Researcher: The target is a Pseudomonas lipoprotein: MLKNIVAVIAFACAPAWAAKTPEPFTGIDYSGRYECNGKDSHIGAFKGVVDMQLNAKQSTGKYGAYSFILTLEDKSRYDGFAAATSDILAVYFAHTDPALKDYGIGVAQLVPTPEGKASFIKYYYGPEYEGGGHGMEHCVRS

The starting minibinder is: MDEVFVVIFNKKGELKEAFDIPEEEFEKRREELGIKFVGSLKSEDGLLYAYQYRDKEGNIYIMIKRKKQ

Folding the sequences together gives this model.
């Protein structure tokens, strides 16, 4: 018995910015717990921990997708997401309290330490919190 | 031709797309789509530049340029 092909009215989706090829993730997995020391334009020196975990469902080809959770010593938390290609990481982060308007972006380059551990320096900018701010954090995977 | 790395997050911060594209093509399409500049930063060594944009739906765009040595 032959079934009729059901014609789905395809409302053409806007084209993606780039051709999407489904393929398994083949990049370097930067997942891990990172001990971080940073400098922030508002609060000065700070310490924290970054937890990065690869999201396999969102990772494809050379592009890795990660959760990126920063926890400071005072237990303040910034929930974020990151994407990497090769050794470059792009990060979006936001404080868990949205009333602070403490959110922004960062960019980092992944490099090994002399001891061979994964590390990065993230440079970041937040457009609103206390009139805008910037900083950096140096993170080493433990 | 220099490519840039672009990452798009939805307004909740979840990843939508990540790709490399010629800078010229990104700028043309960004202007066509009405995507607004928010701010930028650079690394201390001057080798990485990041540009932030936002569209009407609240999606967050990060465009990263590498400066060649």
């Amino acid at each position: 018995m032959l079934k009729n092909i059901v014609a789905v009215i395809a409302f053409a989706c806007a084209p993606a910015w780039a051709a999407k090829t489904p393929e398994p993730f083949t990049g370097i997995d930067y997942s891990g717990r990172y001990e971080c020391n940073g400098k922030d334009s508002h609060i000065g020196a700070f310490k924290g921990v970054v937890d990065m975990q690869l999201n396999a469902k969102q990772s494809t080809g050379k592009y890795g997708a990660y959760s990126f959770i920063l926890t400071l010593e005072d237990k303040s938390r910034y929930d974020g997401f990151a994407a990497a290609t090769s050794d470059i990481l792009a990060v979006y982060f936001a404080h868990t309290d949205p009333a602070l308007k403490d959110y922004g972006i960062g960019v980092a380059q992944l490099v090994p330490t002399p001891e061979g551990k994964a590390s990065f320096i993230k440079y970041y900018y937040g457009p609103e919190y206390e009139g805008g701010g910037h900083g950096m954090e140096h993170c080493v995977r433990s | 031709m220099d490519e840039v790395f672009v990452v798009i997050f939805n307004k909740k911060g979840e990843l939508k797309e990540a790709f490399d594209i010629p800078e010229e093509e990104f700028e043309k399409r960004r202007e066509e789509l009405g995507i607004k500049f928010v701010g930028s930063l650079k690394s201390e060594d001057g080798l990485l530049y990041a540009y932030q944009y936002r569209d009407k739906e609240g999606n967050i765009y990060i465009m990263i340029k590498r400066k060649k040595q």

Modeller: All structures and binding outcomes here are computed predictions, not laboratory measurements.

Researcher: Do the binder mutations V to I at position 7 and R to V at position 30 leave binding intact?

Modeller: No, they impair predicted binding, so the starting design remains our template. In the first strand, I7 meets target A83 and A90 as valine does. In the helix, position 30 loses its faint touch on target W17, and binder R29 loses its hydrogen bonds to the target backbone. Either mutation could be responsible.

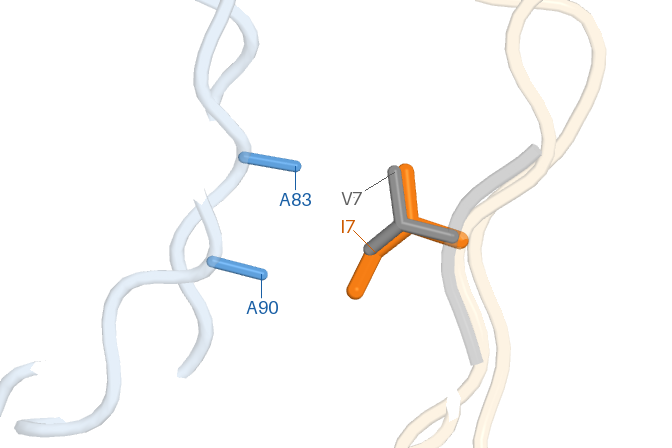
V to I at position 7, with the old side chain gray, the new one orange, and target A83 and A90 blue. The close-ups each come from a single predicted structure, whose polar contacts are dashed; the text counts only contacts that most of the models share.

Researcher: Is F to V at position 9 better, worse or a tie?

Modeller: A predicted tie, so the template stays. The smaller strand residue keeps target Y92 but gives up F81 and A82. Binder L15 picks up target F81, which may compensate.

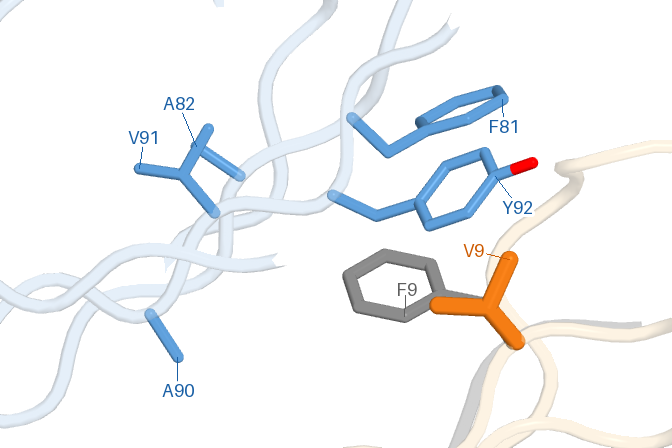
F to V at position 9, with target F81, A82 and Y92.

Researcher: Is binding preserved with S to W at position 43?

Modeller: No, predicted binding is reduced. This loop position rests against target Y123 either way, but neighbouring binder E44 loses its contact with that tyrosine. The bulky indole may disturb the loop's fit.

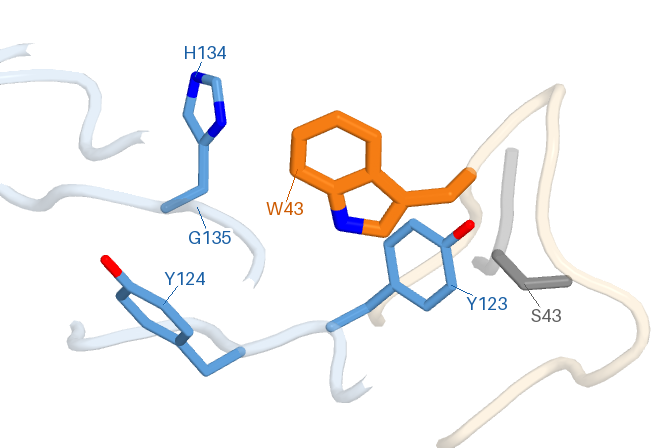
S to W at position 43, with target Y123, Y124 and H134.

Researcher: Is Y to W at position 51 a downgrade from the template?

Modeller: No, it is predicted to be a lateral move, and is not kept. The tyrosine, in the fourth strand, only grazes target I105, and tryptophan finds no steady partner, so the larger ring seems to offer little.

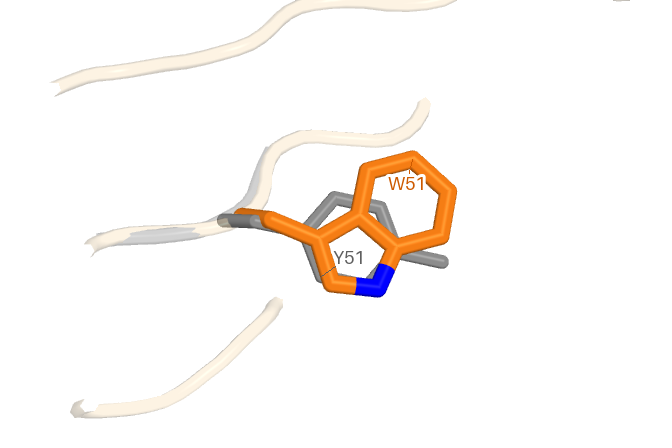
Y to W at position 51, with no target residue close enough to show.

Researcher: How do F to V at position 19 and F to D at position 26 change affinity?

Modeller: Predicted affinity is about unchanged, and the template stands. Both phenylalanines, in the second strand and the helix, lie against target W17, and neither replacement does. Binder D20 gains a hydrogen bond to target T85. That may offset the loss, or those aromatic contacts may matter little.

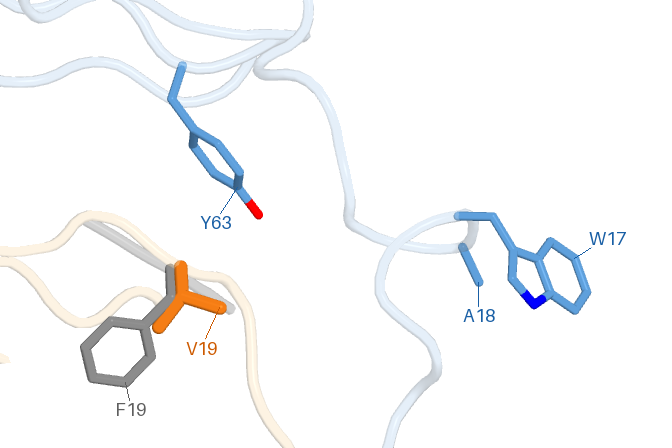
F to V at position 19, with target W17, A18 and Y63.

Researcher: Do V to E at position 7 and R to K at position 30 leave binding intact?

Modeller: No, predicted binding is badly impaired. E7 stays against target A83 and A90 and hydrogen-bonds to the A83 backbone, while K30 has no steady contact and binder R29 loses its bonds to the target backbone. Burying a charge between alanines is plausibly costly, though this candidate cannot separate the mutations.

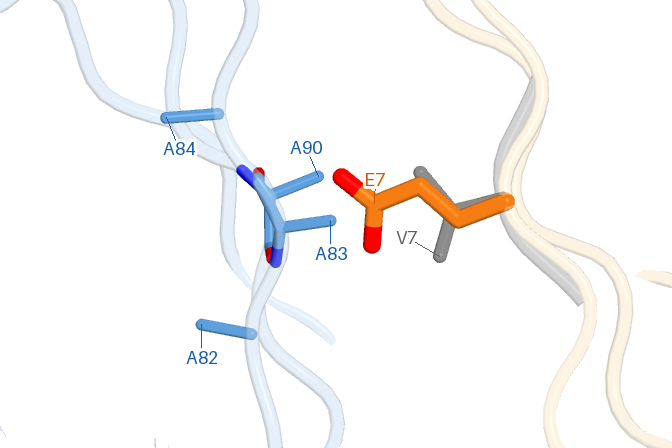
V to E at position 7, with target A83 and A90.

Researcher: Better, worse or a tie for V to P at position 7?

Modeller: Better in the prediction, and this becomes the template. Proline keeps target A83 and lets go of A90. Binder F9 now reaches target A83, binder E14 target Q58, and binder I60 target F81. The compact, uncharged ring may let the surrounding sheet settle differently.

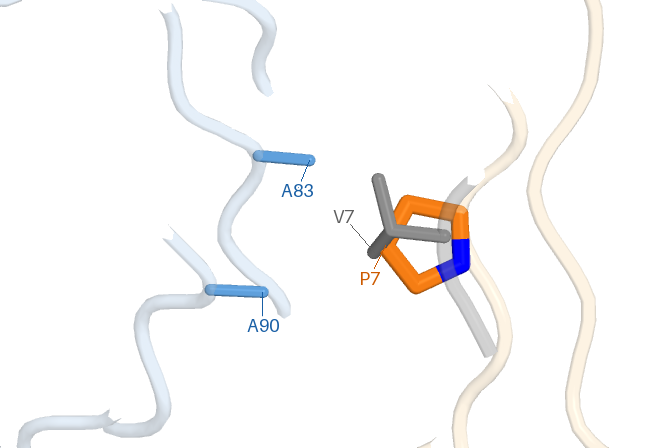
V to P at position 7, with target A83 and A90.

Researcher: Is binding preserved with L to Y at position 15?

Modeller: Yes, predicted binding is essentially preserved, and the template keeps leucine. Both loop residues cover target A65 and A83 and hydrogen-bond through their backbone to target Q58. Tyrosine also leans on Q58, without evident benefit.

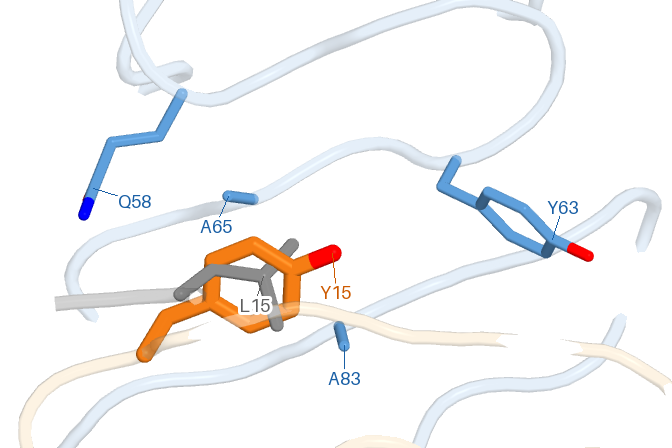
L to Y at position 15, with target Q58, A65 and A83.

Researcher: Is the candidate with E to L at position 44 and I to M at position 62 a downgrade?

Modeller: Yes, a predicted downgrade. Loop residue 44 still meets target Y123. In the fifth strand, M62 keeps target A90 and I105 and adds V91, while binder I64 loses target I88. Flexible methionine may fit less snugly than branched isoleucine, but removing the loop's charge could also matter.

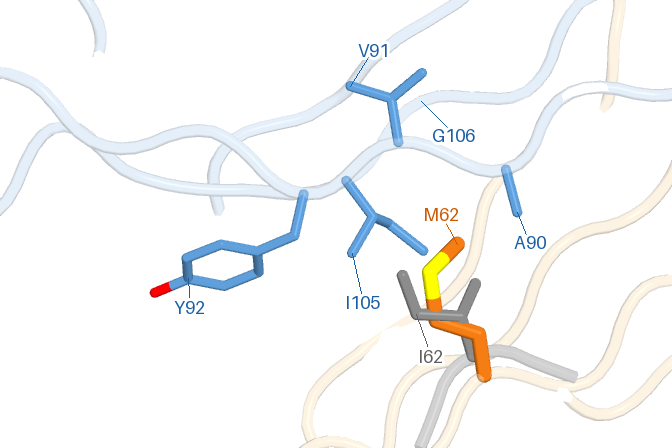
I to M at position 62, with target A90, V91 and I105.

Researcher: How does F to S at position 5 change affinity?

Modeller: It is expected to lower it. From the first strand, phenylalanine spans target Y63, A83, A84 and T85, whereas serine only brushes Y63 and T85. A small polar group probably leaves this largely nonpolar patch uncovered.

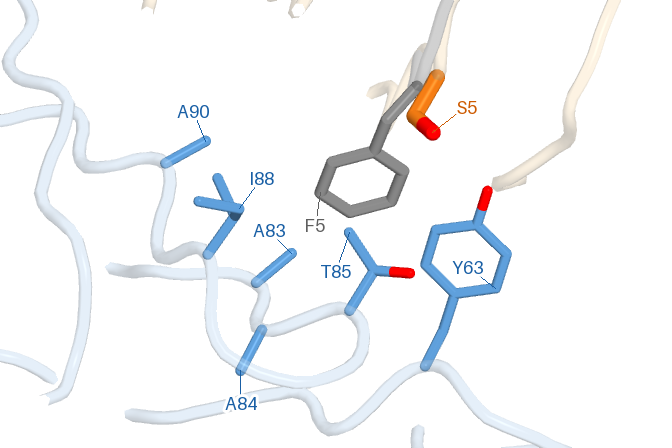
F to S at position 5, with target Y63, A83, A84 and T85.

Researcher: Does R to K at position 29 leave binding intact?

Modeller: Yes, predicted binding is essentially untouched, and arginine stays. In this template the helix residue only skims target W17, so little seems lost when lysine keeps the charge but makes no lasting contact.

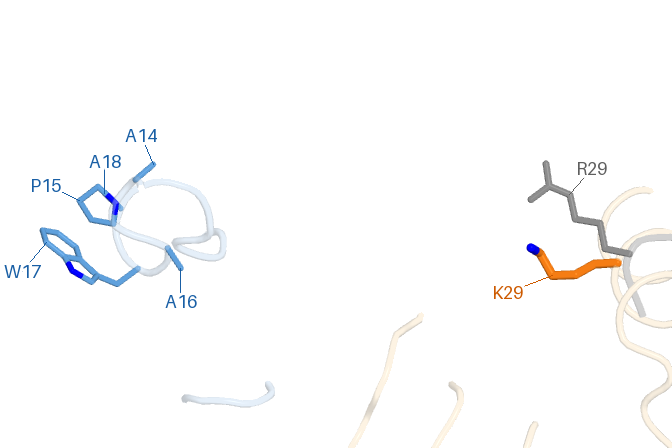
R to K at position 29, with target A16 and W17.

Researcher: How would you tag Y to F at position 61: better, worse or tie?

Modeller: A computed tie, so tyrosine stays. Neither version of this fifth-strand residue steadily engages the target here, which may be why the hydroxyl is dispensable in this template.

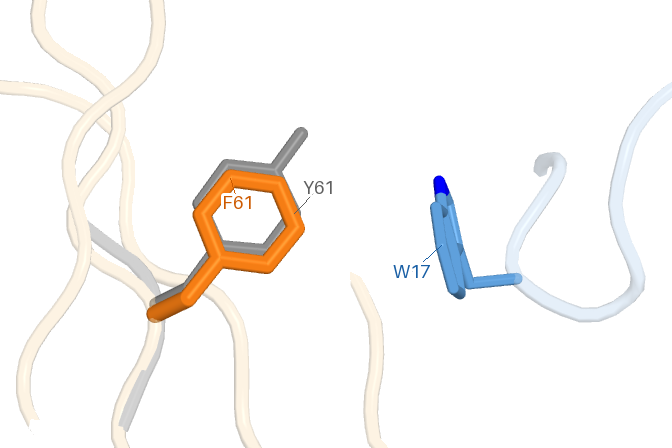
Y to F at position 61, with target W17.

Researcher: Is binding preserved with E to Y at position 17 and L to V at position 41?

Modeller: Preserved and improved, by prediction, and both mutations join the template. In the second strand, glutamate hardly reaches target W17, but tyrosine lies along target W17, A18 and A19. In the third, V41 keeps target Y123, Y124 and Y125 while releasing I105. Binder Y61 also gains a hydrogen bond to target W17. The added aromatic packing is a plausible cause, but neither mutation appears alone.

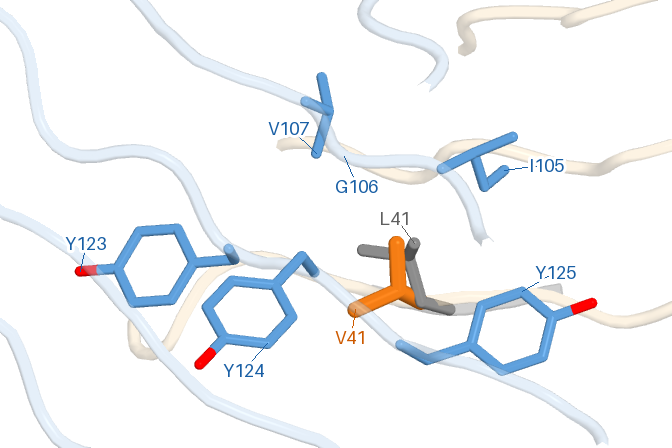
L to V at position 41, with target I105, Y123, Y124 and Y125.

Researcher: Should A to G at position 18 count as a downgrade?

Modeller: Yes, it is modelled as one. The binder's alanine sits against target Y63, which glycine scarcely reaches, and binder Y61 loses its bond to target W17. Removing the methyl probably costs packing and may loosen the second strand.

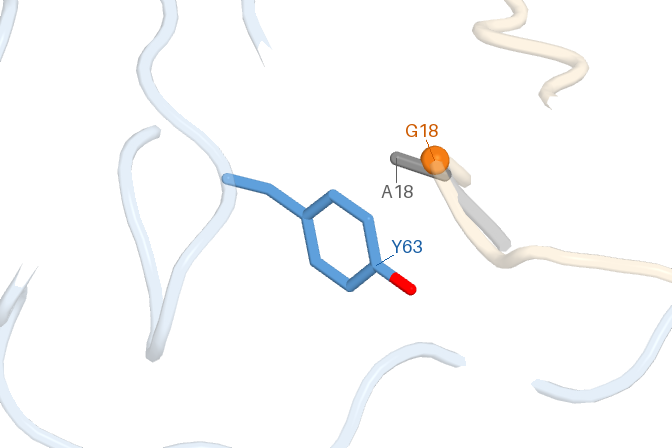
A to G at position 18, with target Y63.

Researcher: How do E to L at position 44 and I to F at position 62 change affinity?

Modeller: They lower predicted affinity. L44 keeps target Y123, and F62 adds target V91 to A90, Y92 and I105. However, binder F26 loses its packing and binder Y61 its hydrogen bond with target W17. The larger ring may shift the binder, but both candidates altering position 62 also carry L44, so the cause stays open.

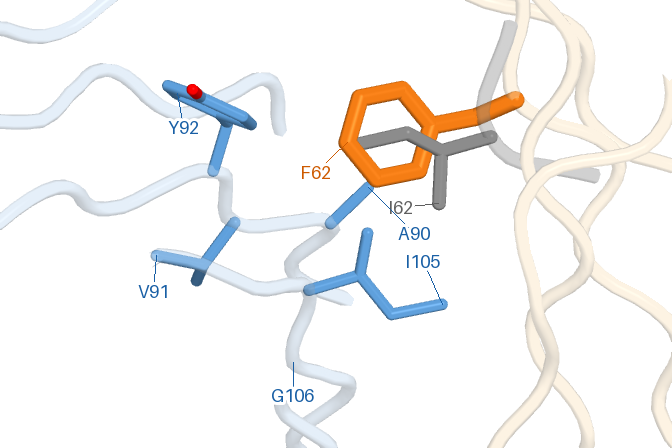
I to F at position 62, with target A90, V91, Y92 and I105.

Researcher: Does L to E at position 15 leave binding intact?

Modeller: No, predicted binding falls sharply. Glutamate lies against target Q58 and F81, abandoning leucine's cover of target A65 and A83 and its backbone hydrogen bonds to target K20 and Q58. Since tyrosine is tolerated in an earlier template, charge is a likelier problem than size.

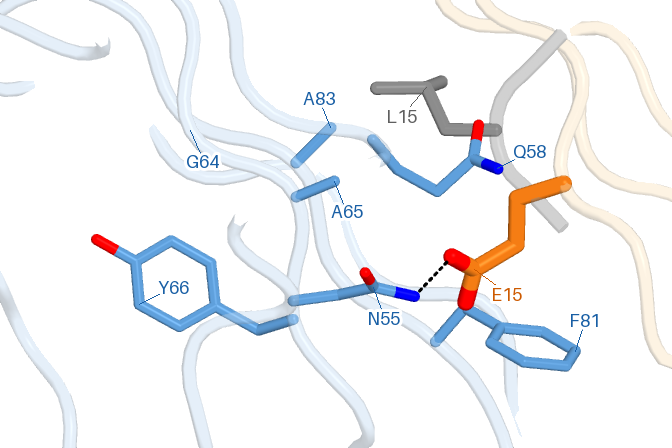
L to E at position 15, with target Q58, A65, F81 and A83.

Researcher: Which design comes out best overall?

Modeller: The template carrying V to P at position 7, E to Y at position 17 and L to V at position 41. It is predicted to bind far better than the start, with a confidently modelled interface: MDEVFVPIFNKKGELKYAFDIPEEEFEKRREELGIKFVGSVKSEDGLLYAYQYRDKEGNIYIMIKRKKQ

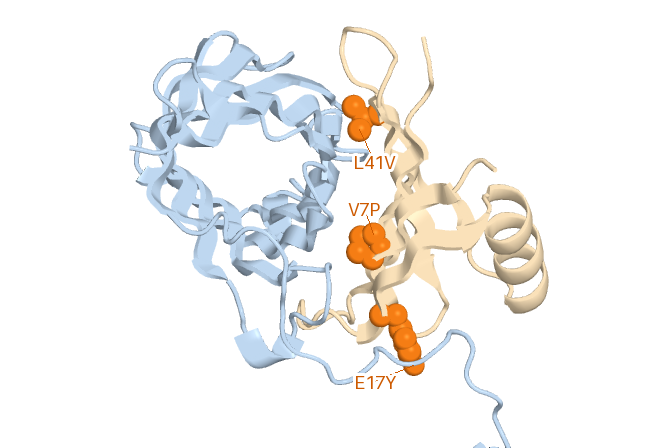
The final complex, with the target pale blue, the binder pale orange and the side chains that differ from the start as orange spheres.

Researcher: What does this target want from a binder?

Modeller: The predictions favor nonpolar cover over the target's sheet around A65 and A83 and the adjoining Y63. On the binder, that means a large hydrophobic residue such as phenylalanine at 5, proline at 7, leucine or tyrosine at 15, and alanine over glycine at 18. They also favor binder Y17 and V41 as a pair, facing the target's W17 loop and its Y123 to Y125 strand respectively.

The best design retains binder I62 and I64 over target A90, and salt bridges from binder D20 to target K62 and binder R66 to target D87, though no candidate isolates their worth. Binder positions 9, 19, 26, 29, 51 and 61 tolerate the mutations tried.

The predictions argue against glutamate at 15, serine at 5, glycine at 18 and tryptophan at 43. With less certainty, because the mutations come in pairs, they also disfavor glutamate or isoleucine at 7, and methionine or phenylalanine at 62 alongside leucine at 44.